Fitting a minibinder to a Rhodococcus DUF1931 protein

A surface that sets charged side chains beside nonpolar ones asks two things of a partner: to cover the hydrocarbon, and to leave the charges either paired or in water. The largely helical site on this target, a DUF1931 family protein from Rhodococcus, posed that problem to a 71-residue minibinder.

Target sequence: MSVMGEATFGHVFREVADIEVDRTDLPQCDAIVTDTLYRLLLTGQASAAIARRYIIEPEDLPITRGLREDIHTFTGLGHRIELERILTRLAVYPPLDRIPATETKAEFPDLVGGLTVALARTSAVVSPGVPRLAPGHWDALRSLVEIYL

Starting binder: PTRRERRELLRERLIEDFAYDVRYFSALLRYFAGKFANGETSPFTISMFLNVLAAFPRAIRDFPRAYARVS

In silico complex, binder last:
Amino acid sequence: MSVMGEATFGHVFREVADIEVDRTDLPQCDAIVTDTLYRLLLTGQASAAIARRYIIEPEDLPITRGLREDIHTFTGLGHRIELERILTRLAVYPPLDRIPATETKAEFPDLVGGLTVALARTSAVVSPGVPRLAPGHWDALRSLVEIYL
Amino acid sequence: PTRRERRELLRERLIEDFAYDVRYFSALLRYFAGKFANGETSPFTISMFLNVLAAFPRAIRDFPRAYARVS
């Protein structure tokens, strides 16, 4: 089960990038977004550990200025992502050594939405004017997100 | 906030946006430099690189005008 529905996925890419995506692209997007969210949590865990805290607070997550702008873009689209879908997806990852606070988990839907916008925005930069993303574009997006996020 | 304070906040925001844009495009270009260093020079990869090259100067060019308008 993906972190977002097919309709939300398609709307984000169409509005942000003017690119058509469909349900066969959704697993790629889902994997990149959840891998990235997990990586943010690993960094947040390290920050909490340095502070000698067991709880990962929202301030521990390394949210870039670009990601904050992408979150803002996502919230303007009016979609809702369910926290339970995100928690279910994260459950397949190795357990963290620290626990995200309730307030930290509450940010996960916005983070997932913002990360999806980031992918769409970057696809418009590397492949402007393409009607649909090819597998090679998805491979590049996966690598690029790891570098700038 | 005063008009002067509002202008200063807008200037600070513009500088931060510009600094982020530079870091973002530099990261994208670094990715492609790595691909080329490893011999991955397919037309597909080159096309994406050229698209990033075209986009980067436009972002940089727009900053001086936006900054001047706030000043």

The binder's first helix ran from the target's Arg65 past its Thr122 to its nonpolar patch of Leu144, Ile147 and Tyr148. The second helix lay against target Val126, Pro128, Gly136, His137 and Ala140. All structures and binding outcomes here were predicted by computation, and none was measured. Each step made swaps in the best binder so far, called the baseline, and was judged against it.

Step 1. Tyr20→Gln + Tyr24→Asn put amides in place of two rings on the first helix. Tyr20 had rested on target Arg65 and Gly66, while Tyr24 had hydrogen-bonded to target Thr122 and leaned on target Tyr148. Predicted affinity fell sharply. No reliable complex emerged, perhaps because the amides could not supply the broad contact of the rings.

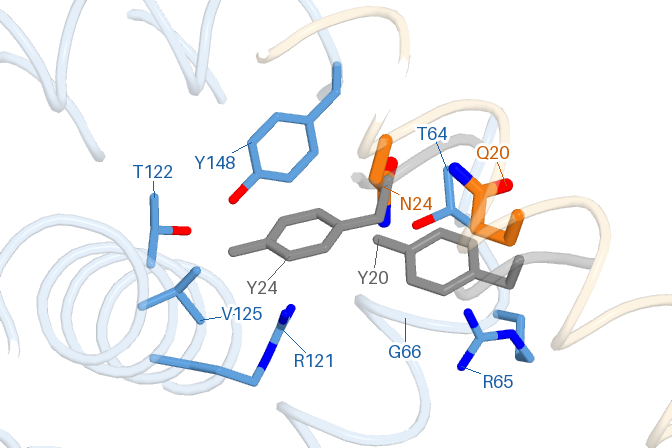
Tyr20→Gln + Tyr24→Asn near target Arg65, Thr122 and Tyr148, with old side chains gray, new ones orange and target residues blue. Throughout, dashed lines are the polar contacts of just the one model drawn; the discussion ignores those that don't recur across predictions.

Step 2. Tyr20→Asp + Tyr24→Leu replaced the same rings, beside target Arg65 and Tyr148, with an acid and a branched hydrocarbon. The pair was computed to be strongly unfavorable. Asp20 formed a salt bridge with target Arg65, and Leu24 still met target Tyr148 but made no hydrogen bond. Binder Ala27 took over from binder Tyr31 against target Ile147, and binder Leu28 left target Tyr148. The new ion pair apparently could not offset the losses.

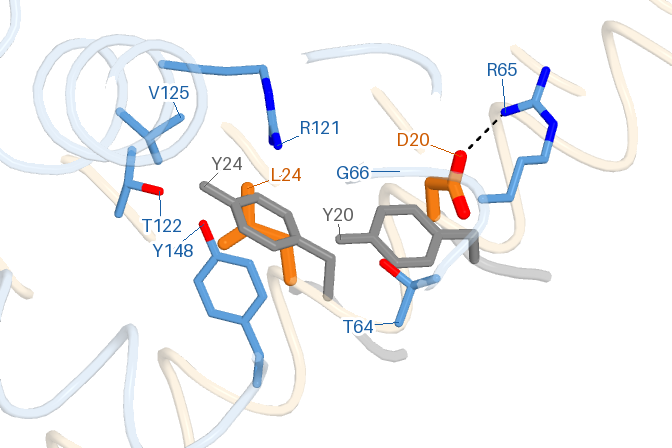
Tyr20→Asp + Tyr24→Leu with target Arg65, Thr122 and Tyr148.

Step 3. Tyr20→His + Val52→Trp shrank the ring over target Arg65 and Gly66 and enlarged a second-helix residue that had grazed target Val125 and Val126. By the model, this variant was far less likely to bind. Its placement was uncertain, so lost coverage could not be told apart from crowding by tryptophan.

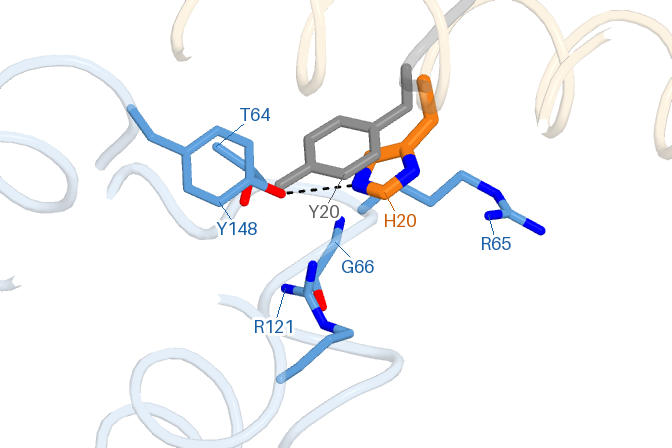
Tyr20→His beside target Thr64, Arg65 and Gly66.

Step 4. Asp17→Tyr + Tyr20→Leu altered two partners of target Arg65, the first held by a salt bridge and the second by packing. A much weaker binder was expected. The model found no dependable arrangement, plausibly because the arginine had lost a countercharge and its original aromatic neighbor together.

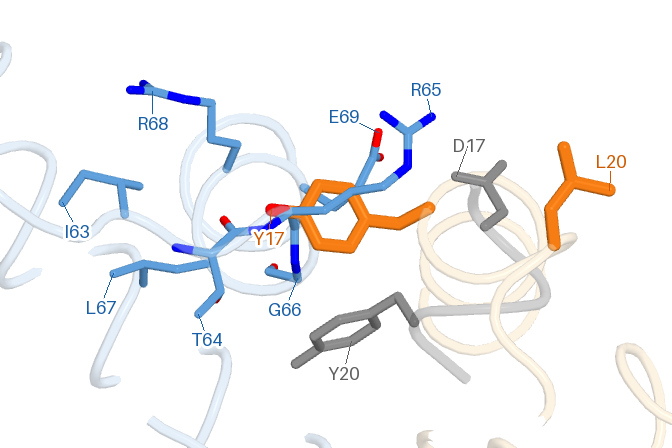
Asp17→Tyr + Tyr20→Leu, overlaid on the baseline pose, near target Arg65, Gly66 and Glu69.

Step 5. Asp17→Thr + Tyr24→Ile brought in β-branched residues where the acid had paired with target Arg65 and the phenol had met target Thr122 and Tyr148. The swaps were predicted to impair binding severely, and they left the binder's position unresolved. Threonine has no charge and isoleucine no hydroxyl, so both polar links were presumably forfeited.

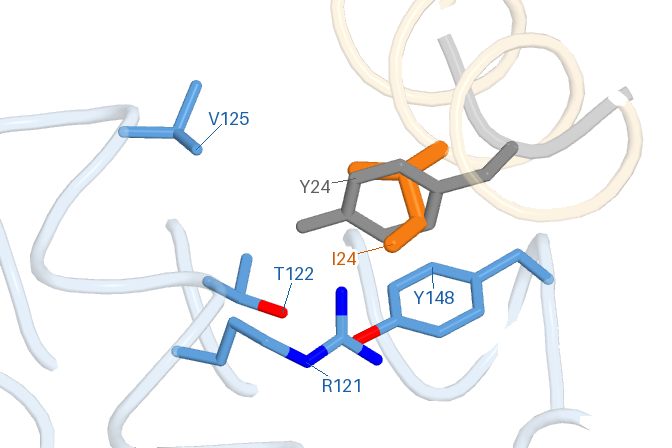
Tyr24→Ile among target Arg121, Thr122, Val125 and Tyr148.

Step 6. Tyr31→Ser + Ala55→Ser placed a serine on each helix. Tyr31 had spread across target Ala140, Ser143, Leu144 and Ile147, whereas Ala55 had only brushed target Val125. Predicted affinity dropped steeply. Ser31 scarcely reached target Ser143 and Leu144, and Ser55 stayed peripheral. Binder Glu16 and Leu28 also lost their packing against target Arg65 and Tyr148, respectively. Removal of the ring seemed the likelier cause, though it was not tested alone.

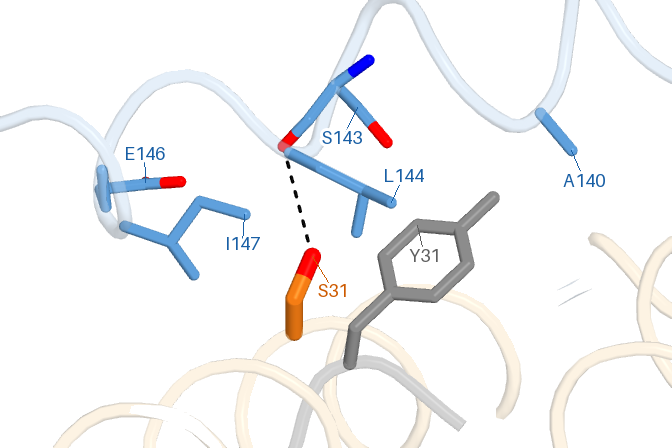
Tyr31→Ser facing target Ala140, Ser143, Leu144 and Ile147.

Step 7. Tyr24→Ala + Leu28→Met changed two residues that shared target Tyr148, the tyrosine also bonding to target Thr122 and the leucine touching target Leu144. The combination was computed to be highly unfavorable. No trustworthy structure of the complex resulted; a flexible methionine probably could not make up for a missing ring one turn away.

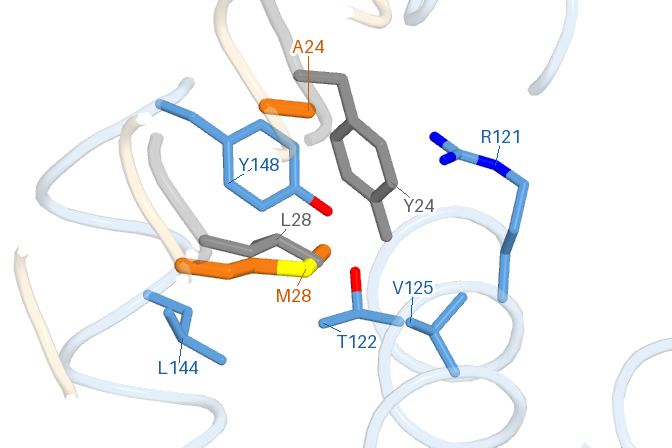
Tyr24→Ala + Leu28→Met with target Thr122, Leu144 and Tyr148.

Step 8. Phe25→Tyr + Phe44→Leu added a hydroxyl to a first-helix ring that skimmed target Val125, and trimmed a second-helix residue lying on target Gly136 and His137. Predicted affinity rose, and both swaps entered the baseline. Tyr25 and Leu44 made much the same contacts as their predecessors, which left the gain unexplained. Position 44 evidently did not require a ring.

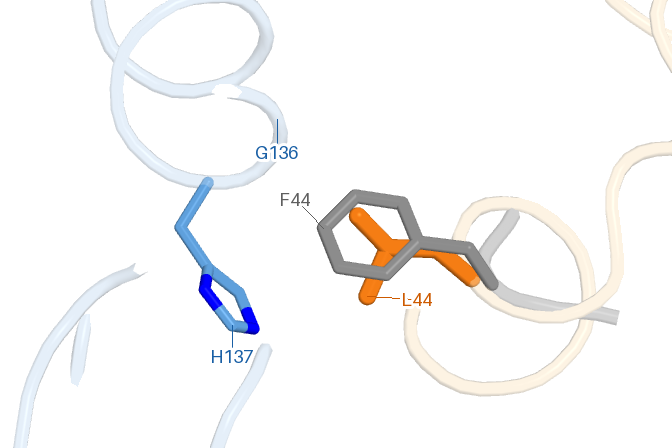
Phe44→Leu against target Gly136 and His137.

Step 9. Tyr20→His + Tyr24→Ala was applied to the new baseline, where Tyr20 lay on target Gly66 and Tyr24 still engaged target Thr122 and Tyr148. The model rated binding much less likely and could not settle on a docking geometry. The smaller side chains may have left the middle of the first helix poorly supported.

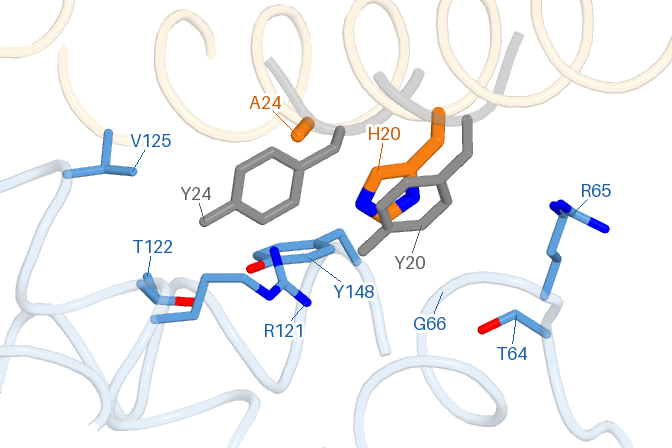
Tyr20→His + Tyr24→Ala near target Gly66, Thr122 and Tyr148.

Step 10. Arg13→Gly + Tyr24→Glu removed a positive charge and added a negative one. Arg13 had pressed against the like-charged target Arg65 while pairing with target Glu69, and Tyr24 had spanned target Thr122 and Tyr148. Binding was predicted to be greatly impaired. Gly13 hardly reached the target, while Glu24 formed a salt bridge with target Arg121 and still touched target Tyr148. Binder Asp17 now sat near the like-charged target Glu69, and binder Phe32 lost its contact with target Val126. Again, a new salt bridge seemed insufficient compensation.

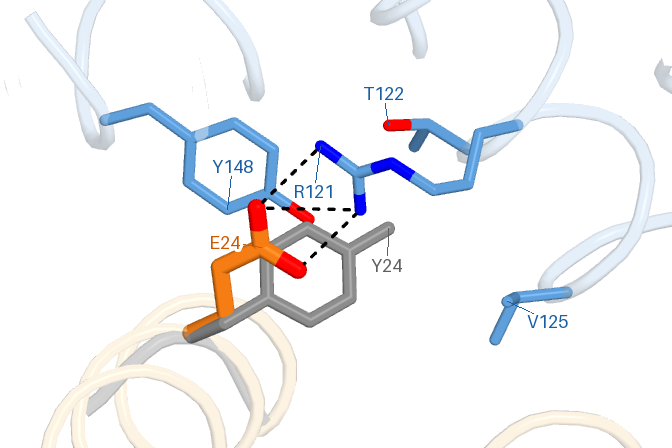
Tyr24→Glu beside target Arg121, Thr122 and Tyr148.

Step 11. Tyr20→Asp + Tyr24→Phe exchanged the ring on target Gly66 for an acid and stripped the hydroxyl from the residue bonded to target Thr122. A weaker binder was expected, although the setback was milder than the earlier ones. Asp20 packed and paired with target Arg65 and hydrogen-bonded to the backbone of target Gly66. Phe24 nestled against target Thr122, Val125 and Tyr148, while binder Phe32 left target Val126. Comparison with step 2 suggested that a ring suited position 24 better than leucine did, though the baselines differed.

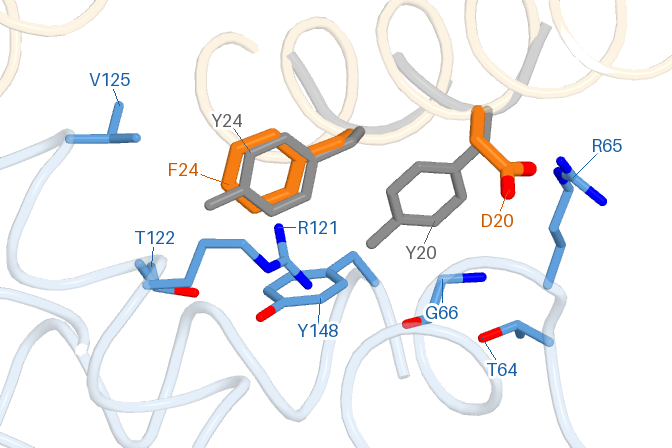
Tyr20→Asp + Tyr24→Phe with target Arg65, Gly66, Thr122, Val125 and Tyr148.

Step 12. Glu16→Trp + Ala55→Met put larger nonpolar residues in place of an acid paired with target Arg65 and an alanine at the fringe of target Val125. There was a large fall in predicted affinity. Trp16 lay against the arginine without balancing its charge, and Met55 gained no real grip. The lost salt bridge offered the simplest explanation.

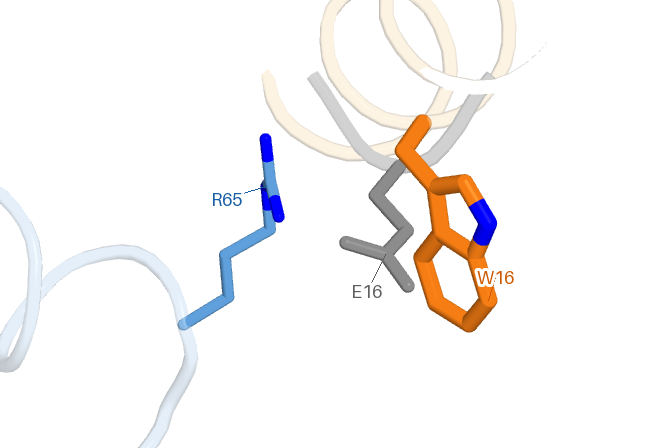
Glu16→Trp next to target Arg65.

Step 13. Arg13→Asp + Leu53→Ala reversed the charge that had adjoined target Arg65 and paired with target Glu69, and shortened a second-helix residue with no consistent target contact. The pair was computed to be favorable and was carried into the baseline. Asp13 made both a salt bridge and a backbone hydrogen bond with target Arg65. Turning repulsion into attraction probably outweighed the lost pairing, although a contribution from Ala53 could not be excluded.

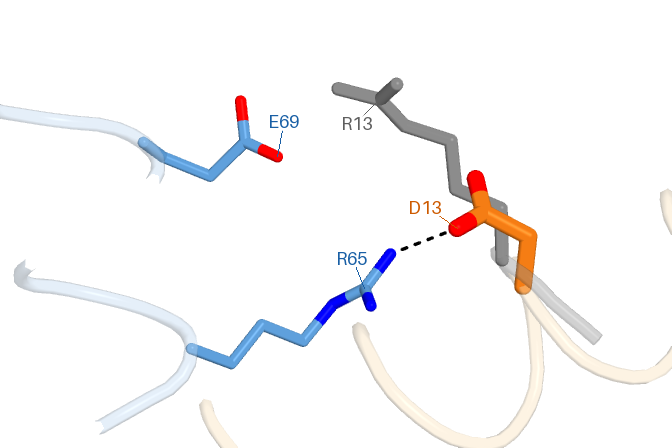
Arg13→Asp with target Arg65 and Glu69.

Step 14. Tyr20→His + Tyr24→Ala returned on this baseline, in which Tyr20 covered target Arg65 and Gly66 and Tyr24 held target Thr122 and Tyr148. The variant was expected to be a far weaker binder. As in step 9, no credible complex appeared, suggesting that the added acid could not stand in for the two tyrosines.

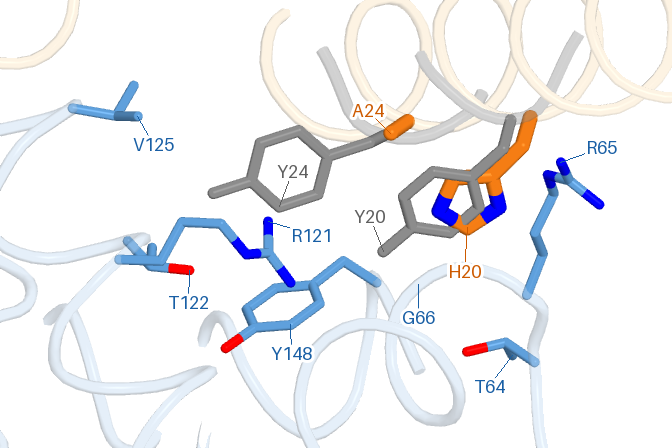
Tyr20→His + Tyr24→Ala, overlaid on the baseline pose, near target Arg65, Thr122 and Tyr148.

Step 15. Asp17→Thr + Tyr24→Ala replaced an acid paired with target Arg65 and the ring linking target Thr122 and Tyr148. Predicted affinity fell a long way. Thr17 merely brushed target Glu69, Ala24 retained contact with target Tyr148, and binder Phe32 slipped off target Val126. The missing salt bridge, hydrogen bond and ring surface may all have contributed.

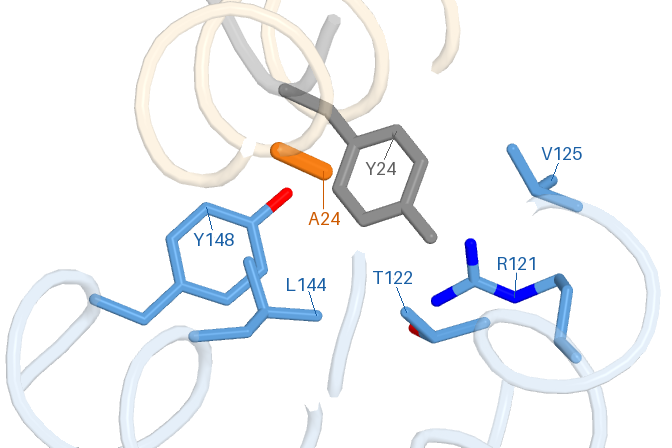
Tyr24→Ala among target Thr122, Val125, Leu144 and Tyr148.

Step 16. Glu16→Tyr + Ala27→Phe added two rings to the first helix. Glu16 had packed and paired with target Arg65, and Ala27 had lightly touched target Ile147 and Tyr148. By the model, binding became much less likely. Tyr16 kept the packing but not the salt bridge, and binder Asp13 now also lay against the arginine. Phe27 reached target Leu144, Ile147 and Tyr148, but binder Leu28 lost the last of these, so the new ring may have partly displaced existing packing.

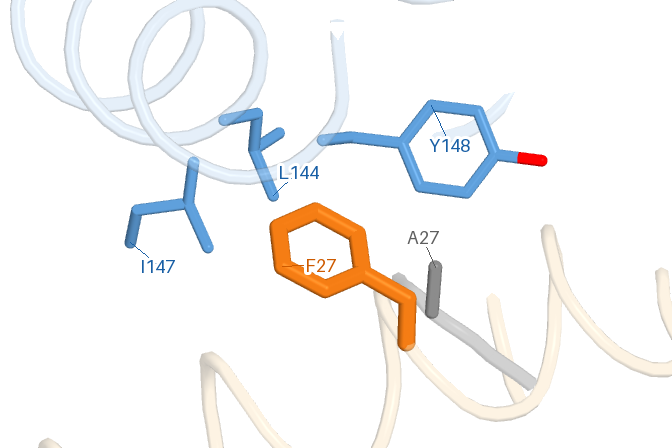
Ala27→Phe facing target Leu144, Ile147 and Tyr148.

Step 17. Tyr24→Ser + Tyr25→Glu changed adjacent rings, the first engaged with target Thr122 and Tyr148 and the second by now resting on target Val125. The swaps were predicted to impair binding heavily, and the binder could not be placed with assurance. Serine was probably too short to put its hydroxyl where tyrosine had, and glutamate is a poor partner for valine.

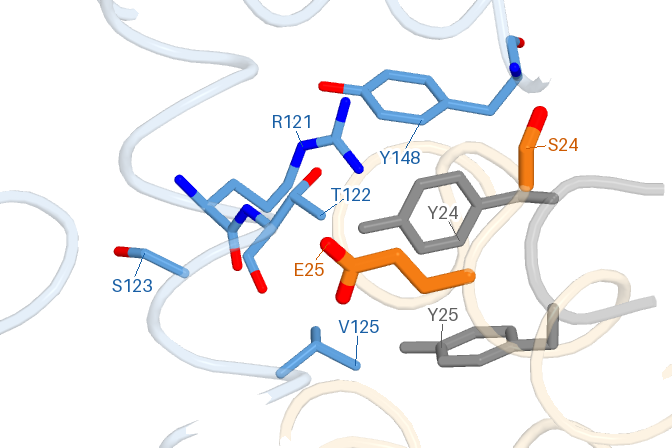
Tyr24→Ser + Tyr25→Glu, overlaid on the baseline pose, near target Thr122, Val125 and Tyr148.

The best design was the baseline from step 13, carrying Arg13→Asp + Phe25→Tyr + Phe44→Leu + Leu53→Ala. Its interface was modelled with confidence, and it was expected to be a stronger binder than the starting design.

Final binder: PTRRERRELLREDLIEDFAYDVRYYSALLRYFAGKFANGETSPLTISMFLNVAAAFPRAIRDFPRAYARVS

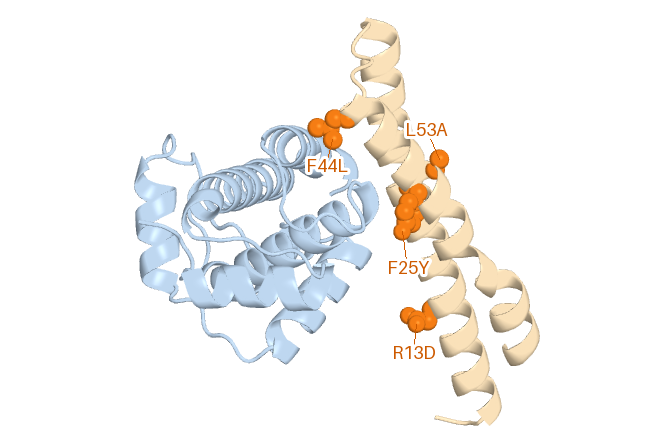
The final complex, with the target pale blue, the binder pale orange and side chains that differ from the start as orange spheres.

The predictions favored acids at binder positions 13, 16 and 17, gathered around target Arg65, followed along the helix by tyrosines at 20, 24 and 31. These rings respectively covered target Arg65 and Gly66, joined target Thr122 to Tyr148, and lay across target Ser143, Leu144 and Ile147. Binder Leu28 packed between the latter two rings, and leucine sufficed at position 44. Binder Tyr25, Phe32, Met48 and Val52 covered the target's Val125 and Val126, and binder Asn51 hydrogen-bonded to the backbone there, though positions 32, 48 and 51 were never varied.

Because the swaps came in pairs, preferences at single positions remained inferences. Taken together, the predictions favored keeping positive charge away from target Arg65, and they disfavored trading its acidic partners for neutral residues, shrinking the three contact tyrosines even to gain a salt bridge, or adding bulk at binder positions 27, 52 and 55.